Scientist: The target is a DUF2147 domain-containing protein, with this sequence: MRALSKLLVSLVVLTPLAQAAPPAPAANHPILGIWRLALPELRCVETYRFRGDGTTLVTSKEEISESEYRIPDKPSPKGFYKLEDRIVKDNGKQDCSGEIMEVGTQATNFLRFHPSGALFLMCSDETMEACIGPFERVEGEEA

The starting minibinder is: NEEIKKIFIQYVKQKLSIIFFFKDALEEYPDDEQLQEELLEQIDNLINIVKLAKKINKEEGGDEDLQEELEKFLKELLDIKDEVFGKR

In silico complex, binder last:
């Protein structure tokens, strides 16, 4: 019989496929909750909700988008969390910049949290040459 | 070119928000040497950028409103630097 064939099928091995799902952040991760980003030059405000199941909801003007995200439980030695996300749903409306985001769009950003846990900066890398923010935690009850 | 000047002012304001973020963090942890170094680097880099912009603006026709705004940014940056690092 086919013991060698079964071993070869085992080498097609499911481990890469099992790692395709993004891991949920730790339950006490500082990113969890609702955050507000003011864009005064555009007279606009964005709202970012990071959920414990590894999903986001972002509202930007008329745009409403949902993403899957990954973020490590611990920061880098320089204090940055590498945030990776991918848009999985978008209502096709314009954001604060007048742009329409495509489903499947991916982004990598580096987050630096204020020691209070109530603010963070979102940067393109750990050099902080290009950052936006602060993102301000929205206190109170979730809707 | 008014568009370029507007973009540059927006850039300076965004870099100032980074400076205030670190300044506020340092007030919570005044002895944190990494926060001190990061804040000083951001301040000094922006001071140099604003000084260069002032020089270029003066050489290219001297937009008086822009020059005044750049002077205000420079004074603010120098005041922040002195407030946080100035006494020996």
């Amino acid at each position: 019989m086919r013991a060698l064939s079964k071993l070869l099928v085992s080498l097609v091995v499911l481990t890469p496929l099992a790692q395709a799902a993004p891991p949920a952040p730790a339950a006490n991760h500082p990113i969890l909750g609702i955050w507000r980003l003011a864009l005064p030059e555009l007279r606009c405000v964005e709202t970012y909700r990071f959920r414990g199941d590894g999903t986001t909801l972002v509202t930007s003007k008329e745009e409403i988008s949902e993403s899957e995200y990954r973020i490590p439980d611990k920061p880098s030695p320089k204090g940055f969390y590498k945030l990776e996300d991918r848009i999985v749903k978008d209502n096709g409306k314009q954001d604060c910049s007048g742009e329409i985001m495509e489903v499947g769009t991916q982004a990598t950003n580096f987050l630096r949290f204020h020691p209070s846990g109530a603010l963070f900066l979102m940067c393109s890398d750990e050099t902080m040459e290009a950052c936006i923010g602060p993102f301000e935690r929205v206190e109170g009850e979730e809707a | 070119n008014e568009e370029i000047k507007k973009i540059f002012i927006q850039y300076v304001k965004q870099k100032l928000s980074i400076i205030f973020f670190f300044k506020d963090a340092l007030e919570e942890y005044p002895d944190d040497e990494q926060l001190q170094e990061e804040l000083l680097e951001q301040i000094d880099n922006l001071i140099n950028i604003v000084k260069l912009a002032k020089k270029i603006n003066k050489e290219e026709g001297g937009d008086e409103d822009l020059q005044e705004e750049l002077e205000k940014f420079l004074k603010e940056l120098l005041d922040i630097k002195d407030e946080v690092f100035g006494k020996r």

Colleague: Every structure and effect on binding here is a computed prediction, presumably a reasonable guess, but not a measurement.

Scientist: Is predicted binding diminished in the binder mutant with I18->V and Y29->S?

Colleague: No, it is about the same. The shorter V18 in helix 1 keeps target L121 but loses C131, and loop residue S29 only grazes target P115, where tyrosine packed. Binder E28 gains contact with target H114, perhaps compensating. The starting design stays.

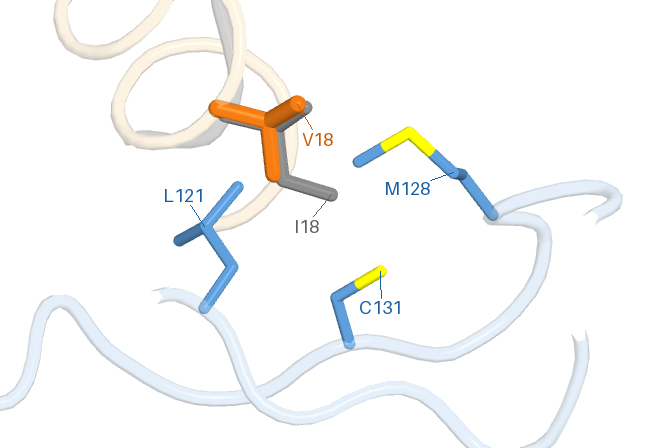
I18->V beside target L121, M128 and C131, with the old side chain gray, the new one orange and the target's residues blue. Dashes in these pictures mark polar contacts in a single prediction; a bond that most other predictions lack is treated as absent in the text.

Scientist: With Q10->R and F21->M, would you expect a stronger or weaker binder?

Colleague: Much weaker, with no reliable predicted placement, so both are dropped. Binder Q10 lay against target E41, while F21 nestled among target R112, F113, H114, L119, F120 and L121. Flexible methionine may replace that ring poorly, though either substitution could be responsible.

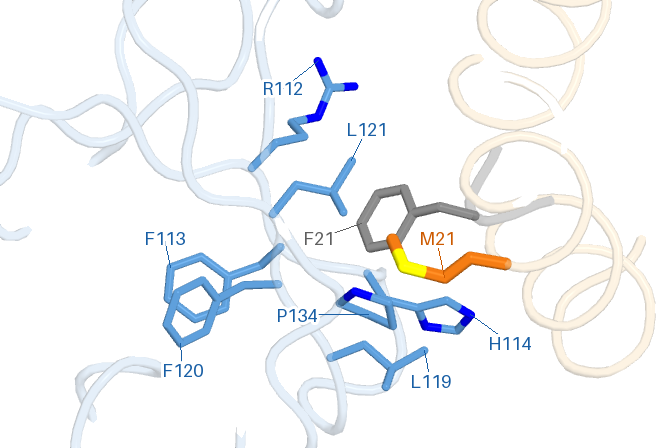
F21->M among target R112, F113, H114, L119, F120 and L121.

Scientist: How do S17->G, E28->D and E38->D affect the computed favorability of binding?

Colleague: It is essentially unaffected, and none is kept. G17 loses serine's hydrogen bond to the target G133 backbone, D28 gives up marginal contacts, and some contact with target H114 goes too. In helix 2, D38 preserves the salt bridge to target R112, suggesting a shorter acid suffices.

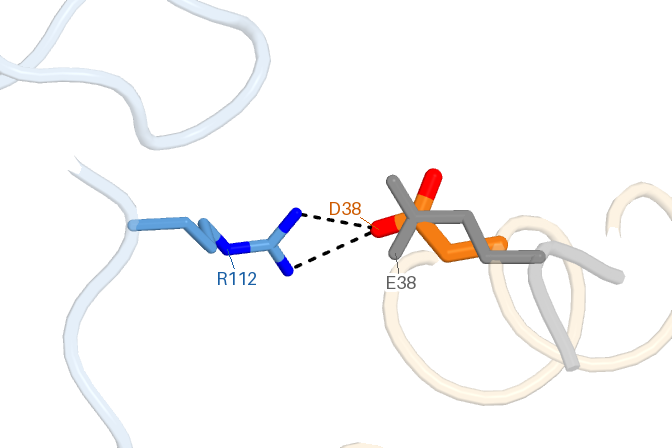
E38->D beside target R112.

Scientist: What is the expected outcome of I18->T, D24->S and Q42->A relative to the best design so far?

Colleague: Binding is likely impaired, so they are discarded. T18 keeps target L121 but trades C131 for M128. S24 hydrogen-bonds to target H114 without aspartate's packing, and A42 loses light contact with target T127 and M128. Binder K15 switches from the target M128 backbone to a salt bridge with E129. No single cause stands out.

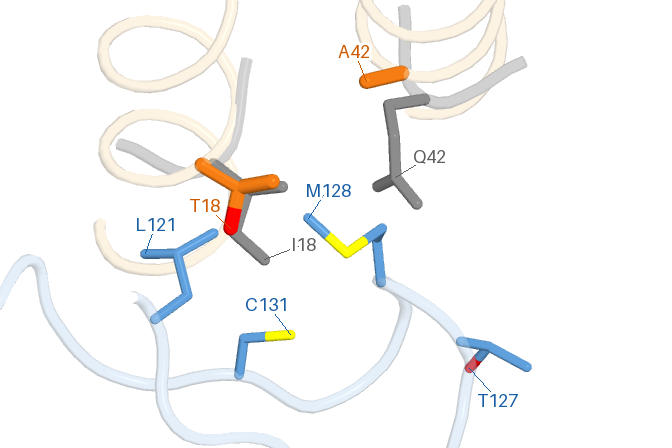
I18->T and Q42->A near target L121, T127, M128 and C131.

Scientist: Up, down or flat: where do K15->L, F21->M and F22->Y send predicted binding?

Colleague: Far down, with no dependable pose, and none is retained. Leucine cannot make lysine's hydrogen bond to the target M128 backbone, and tyrosine adds a hydroxyl where F22 met target R112 and M128. F21->M recurs, which makes it a suspect without isolating it.

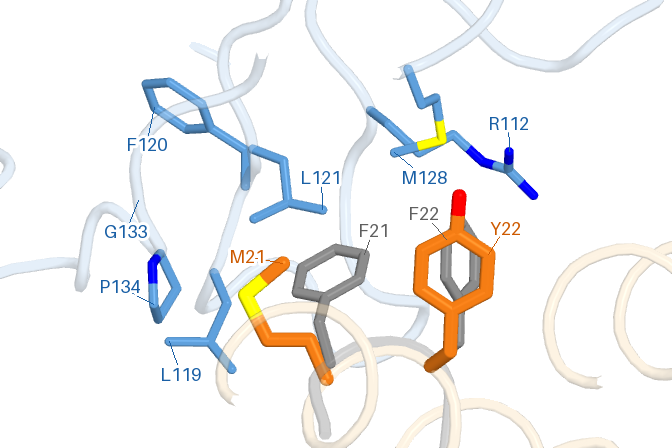
F21->M and F22->Y, overlaid on the earlier pose, near target R112, L119, L121 and M128.

Scientist: Do F21->S and L35->D diminish modelled binding?

Colleague: Yes, severely, and both are rejected. The placement becomes uncertain. Binder L35 only brushed target R112, so the likelier cause is small, polar serine vacating the largely hydrophobic site that F21 filled.

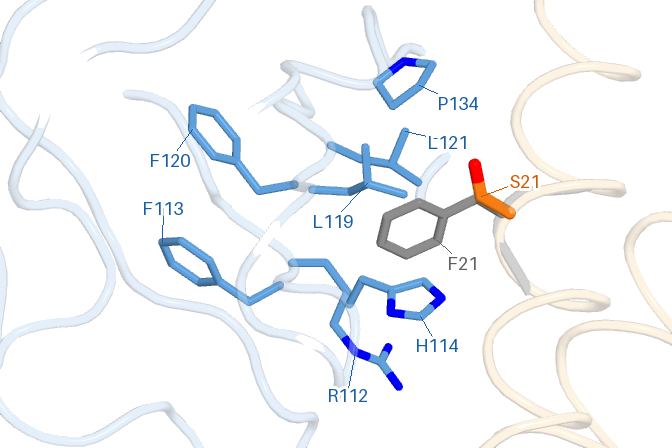
F21->S, overlaid on the earlier pose, among target R112, H114, L119 and L121.

Scientist: Would A25->Q, Y29->F and Q42->Y make a stronger or weaker binder?

Colleague: Much weaker by prediction, with no trustworthy pose, so the starting design stays. Binder A25 sat against target P115, its backbone hydrogen-bonded to H114, and glutamine may crowd that approach. However, Y29 also met target P115, and Y42 adds bulk near target M128, so the cause is unresolved.

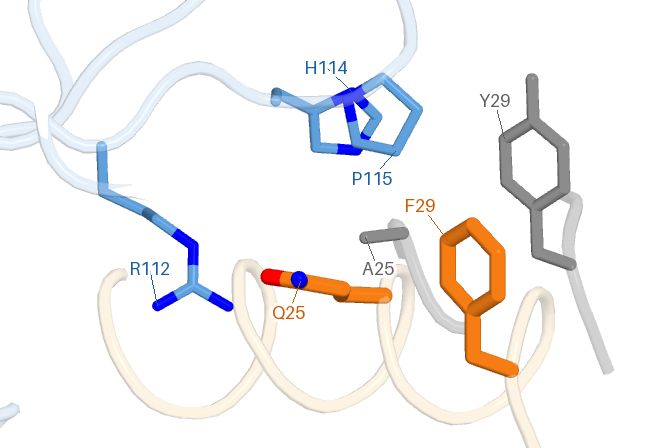
A25->Q and Y29->F near target R112, H114 and P115.

Scientist: How do Q10->I and D24->S affect the predicted favorability of binding?

Colleague: It goes up, and this mutant becomes the best design so far. I10 rests against target E41 as glutamine did, while S24 keeps the hydrogen bond to target H114 but loses the packing. These contacts do not explain the gain, though isoleucine might suit the nonpolar stretch of the glutamate side chain.

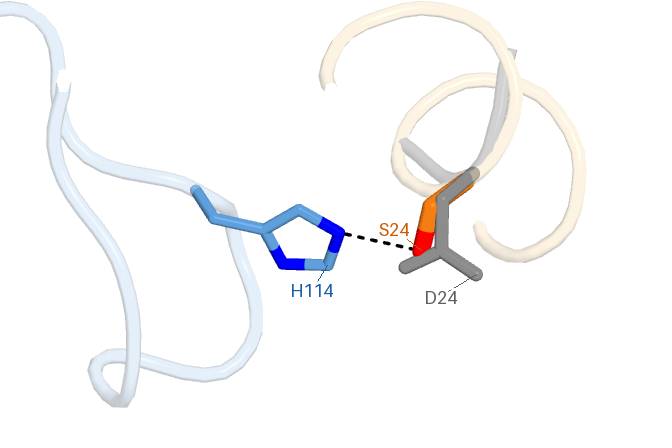
D24->S beside target H114.

Scientist: Against that design, what do you expect from K13->R, I18->T and Q36->R?

Colleague: Likely comparable binding, so none is adopted. R13 only skims target E41, where lysine formed a salt bridge. T18 holds target L121 but loses C131, and binder position 36 has no lasting contact either way.

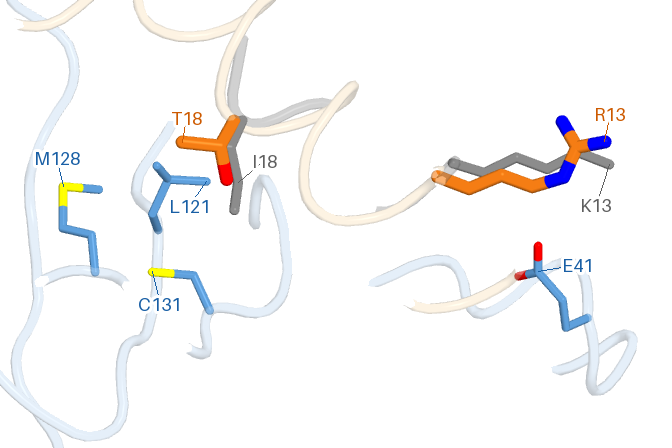
I18->T and K13->R with target E41, L121, M128 and C131.

Scientist: Is computed binding up, down or flat with K13->R, Q14->N and Y29->K?

Colleague: Up, and all three join the best design so far. Here R13 keeps the salt bridge to target E41. Binder Q14 touched target I132 and hydrogen-bonded to the G133 backbone; the shorter N14 bonds to the target C131 backbone instead. K29 still meets target P115. Binder K15 gains a hydrogen bond to the target E129 backbone, while binder F22 and E28 gain packing against target L121 and H114, respectively. Helix 1 may seat better, but no substitution earns the credit alone.

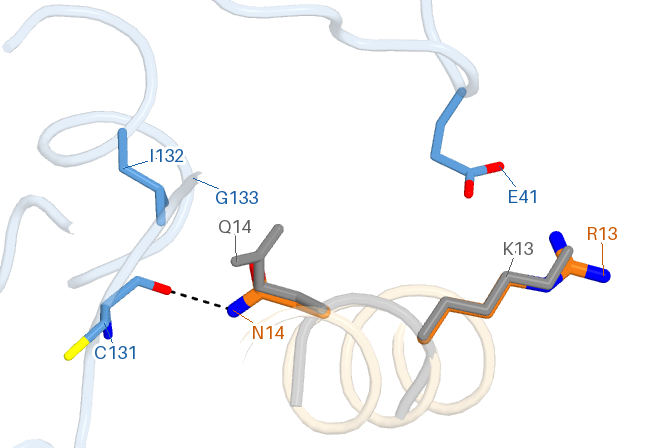
Q14->N and K13->R with target E41, C131, I132 and G133.

Scientist: Is predicted binding diminished by E28->R and Q34->M?

Colleague: Yes, so neither stays. E28 lay along target H114, P115 and S116, whereas the oppositely charged R28 keeps only S116. Methionine cannot reproduce Q34's hydrogen bond to the target K78 backbone. Binder F21 also loses target F113, and binder F22 loses target L121, suggesting a looser fit.

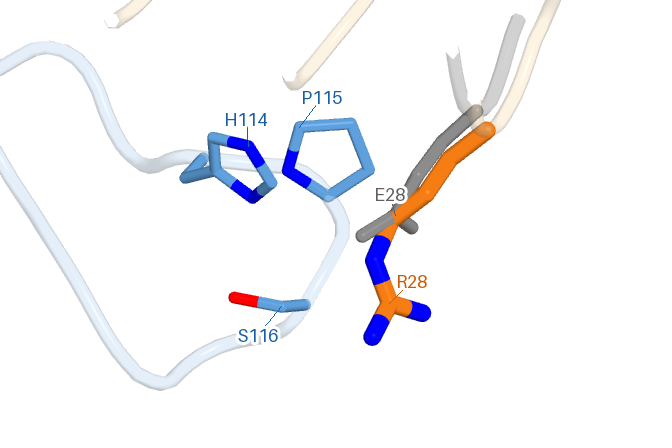
E28->R beside target H114, P115 and S116.

Scientist: Would you predict a stronger or weaker binder with E3->R and S17->N?

Colleague: Neither; it is comparable, and they are left out. Binder position 3 makes no steady contact with either charge. By now S17 only grazes target G133 and P134, and asparagine does likewise.

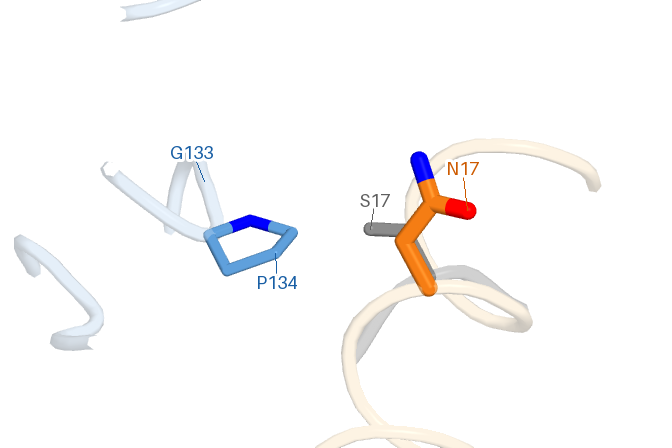
S17->N beside target G133 and P134.

Scientist: What happens to the modelled favorability of binding with I18->F, F21->E and Q34->Y?

Colleague: It falls steeply, no convincing pose emerges, and all are dropped. Burying glutamate's charge in place of the F21 ring is probably costly. F18 also adds bulk where isoleucine met target L121 and C131, and Y34 removes the amide that bonded to target K78.

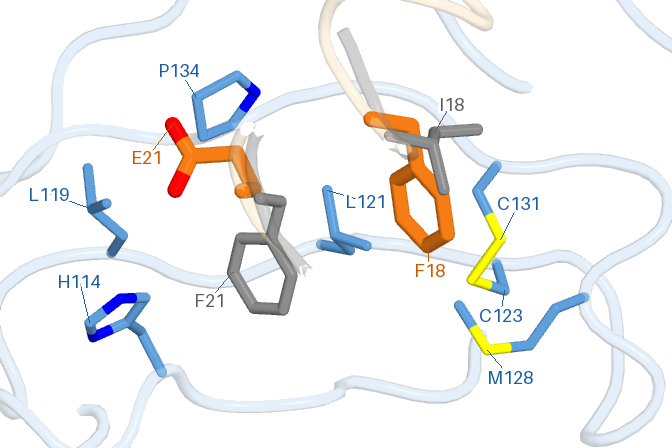
F21->E and I18->F, overlaid on the earlier pose, near target H114, L119, L121 and C131.

Scientist: How should S17->N with E68->Q compare with the best design so far?

Colleague: Expected binding is comparable, so nothing changes. N17 again just brushes target G133 and P134, like serine, and position 68 in helix 3 has no steady target contact before or after.

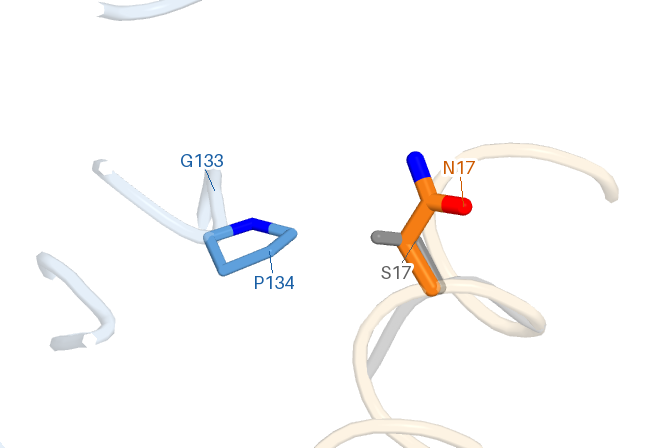
S17->N near target G133 and P134.

Scientist: Up, down or flat for I10->T, Q34->R and E38->Q?

Colleague: Predicted binding goes down, and they are set aside. T10 loses target E41, as does the R13 salt bridge. R34 hydrogen-bonds to the backbone of target P77 instead of K78 and brings positive charge near target R112. Neutral Q38 replaces the salt bridge with hydrogen bonds to target R112 and the K78 backbone. A poorer charge match plausibly contributes, alongside contacts lost by binder K15 and F22.

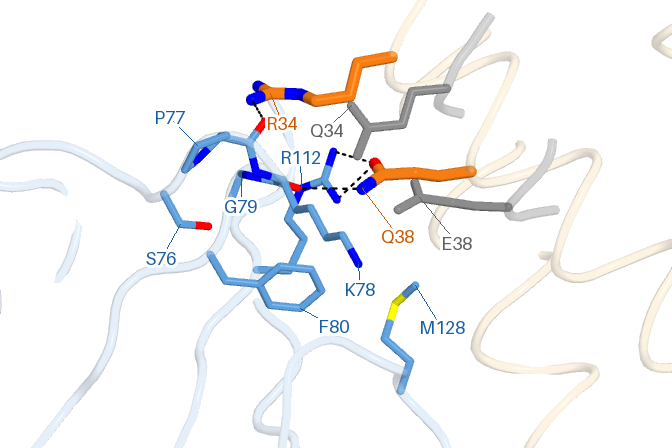
Q34->R and E38->Q near target P77, K78 and R112.

Scientist: Do R13->H, I18->G and A25->S diminish expected binding?

Colleague: Yes, greatly, and none is kept. H13 loses the salt bridge to target E41, and G18 scarcely reaches target L121, while S25 keeps alanine's contacts. Binder N14, K15 and F22 lose contacts too. Glycine may be the main problem, since it removes the side chain and tends to destabilize helices.

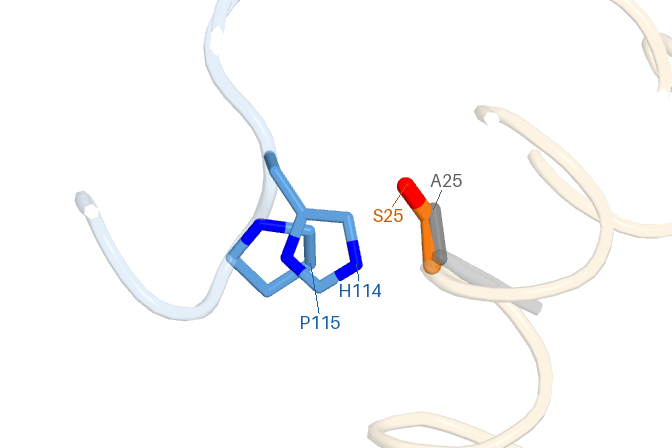
A25->S beside target H114 and P115.

Scientist: Would F21->Y and K29->Q give a stronger or weaker binder?

Colleague: Much weaker in the prediction, so both are rejected. Q29 keeps target P115. Y21 retains much of the ring's packing and hydrogen-bonds to the backbones of target R112, F113 and H114. The contacts alone do not explain the drop; perhaps burying a hydroxyl costs more than those bonds repay.

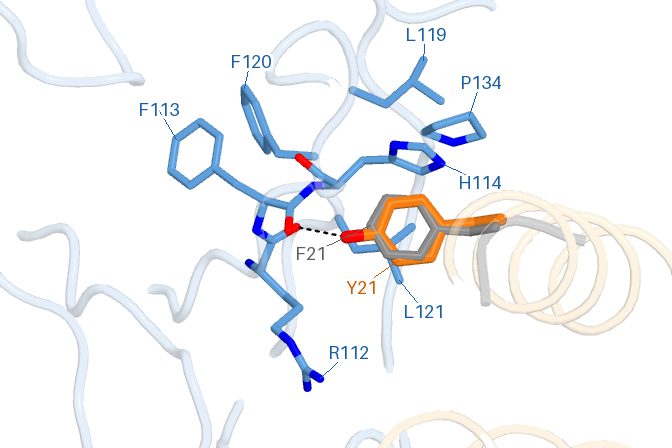
F21->Y among target R112, F113, H114, L119, F120 and L121.

Scientist: How do I18->Q and L35->I affect the computed favorability of binding?

Colleague: It is about the same, and neither is adopted. Q18 exchanges packing against target L121 and C131 for packing against M128 and a hydrogen bond to its backbone, possibly an even trade. Binder F22 loses target L121, and I35, like leucine, hardly reaches target R112.

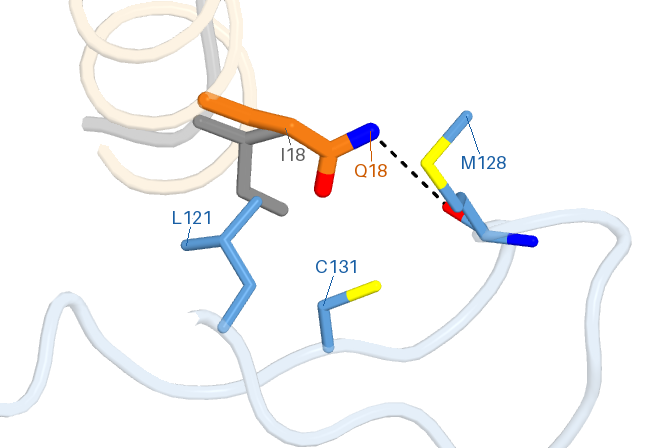
I18->Q beside target L121, M128 and C131.

Scientist: Which design is best overall?

Colleague: The one carrying Q10->I, K13->R, Q14->N, D24->S and Y29->K, which has a confidently modelled interface and is predicted to bind better than the start: NEEIKKIFIIYVRNKLSIIFFFKSALEEKPDDEQLQEELLEQIDNLINIVKLAKKINKEEGGDEDLQEELEKFLKELLDIKDEVFGKR

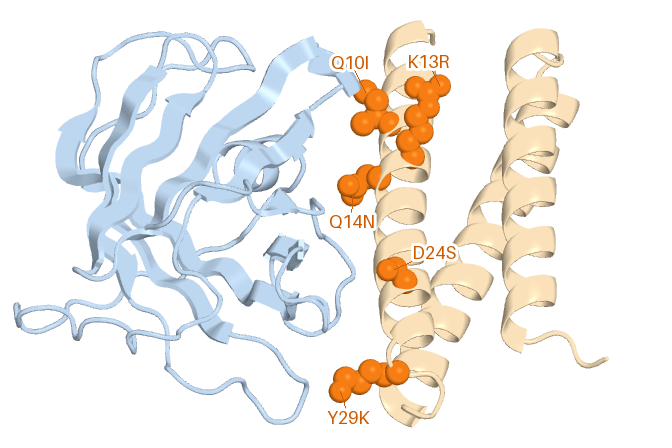
The final complex, with the target pale blue, the binder pale orange and side chains that differ from the start as orange spheres.

Scientist: What does this target want from a binder?

Colleague: The predictions favor phenylalanine at binder position 21, set against target R112 to H114 and L119 to L121. Every mutant replacing it fares far worse, even with tyrosine, though each carries other substitutions. Binder I18 and F22 extend that hydrophobic patch, and position 18 can also take valine, glutamine or, in one combination, threonine.

Along helix 1, they favor I10 and a positive residue at 13 facing target E41, with N14 and K15 hydrogen-bonding to the target backbone. Small S24 and A25, followed by E28 and K29, fit the target's H114 to S116 loop. From helix 2, they favor Q34 bonding to target K78 and an acid at 38 opposite target R112.

Judging from combined substitutions, the predictions discourage replacing F21, glycine at 18, bulk at 25, arginine at 28, and a shift toward positive charge beside target R112.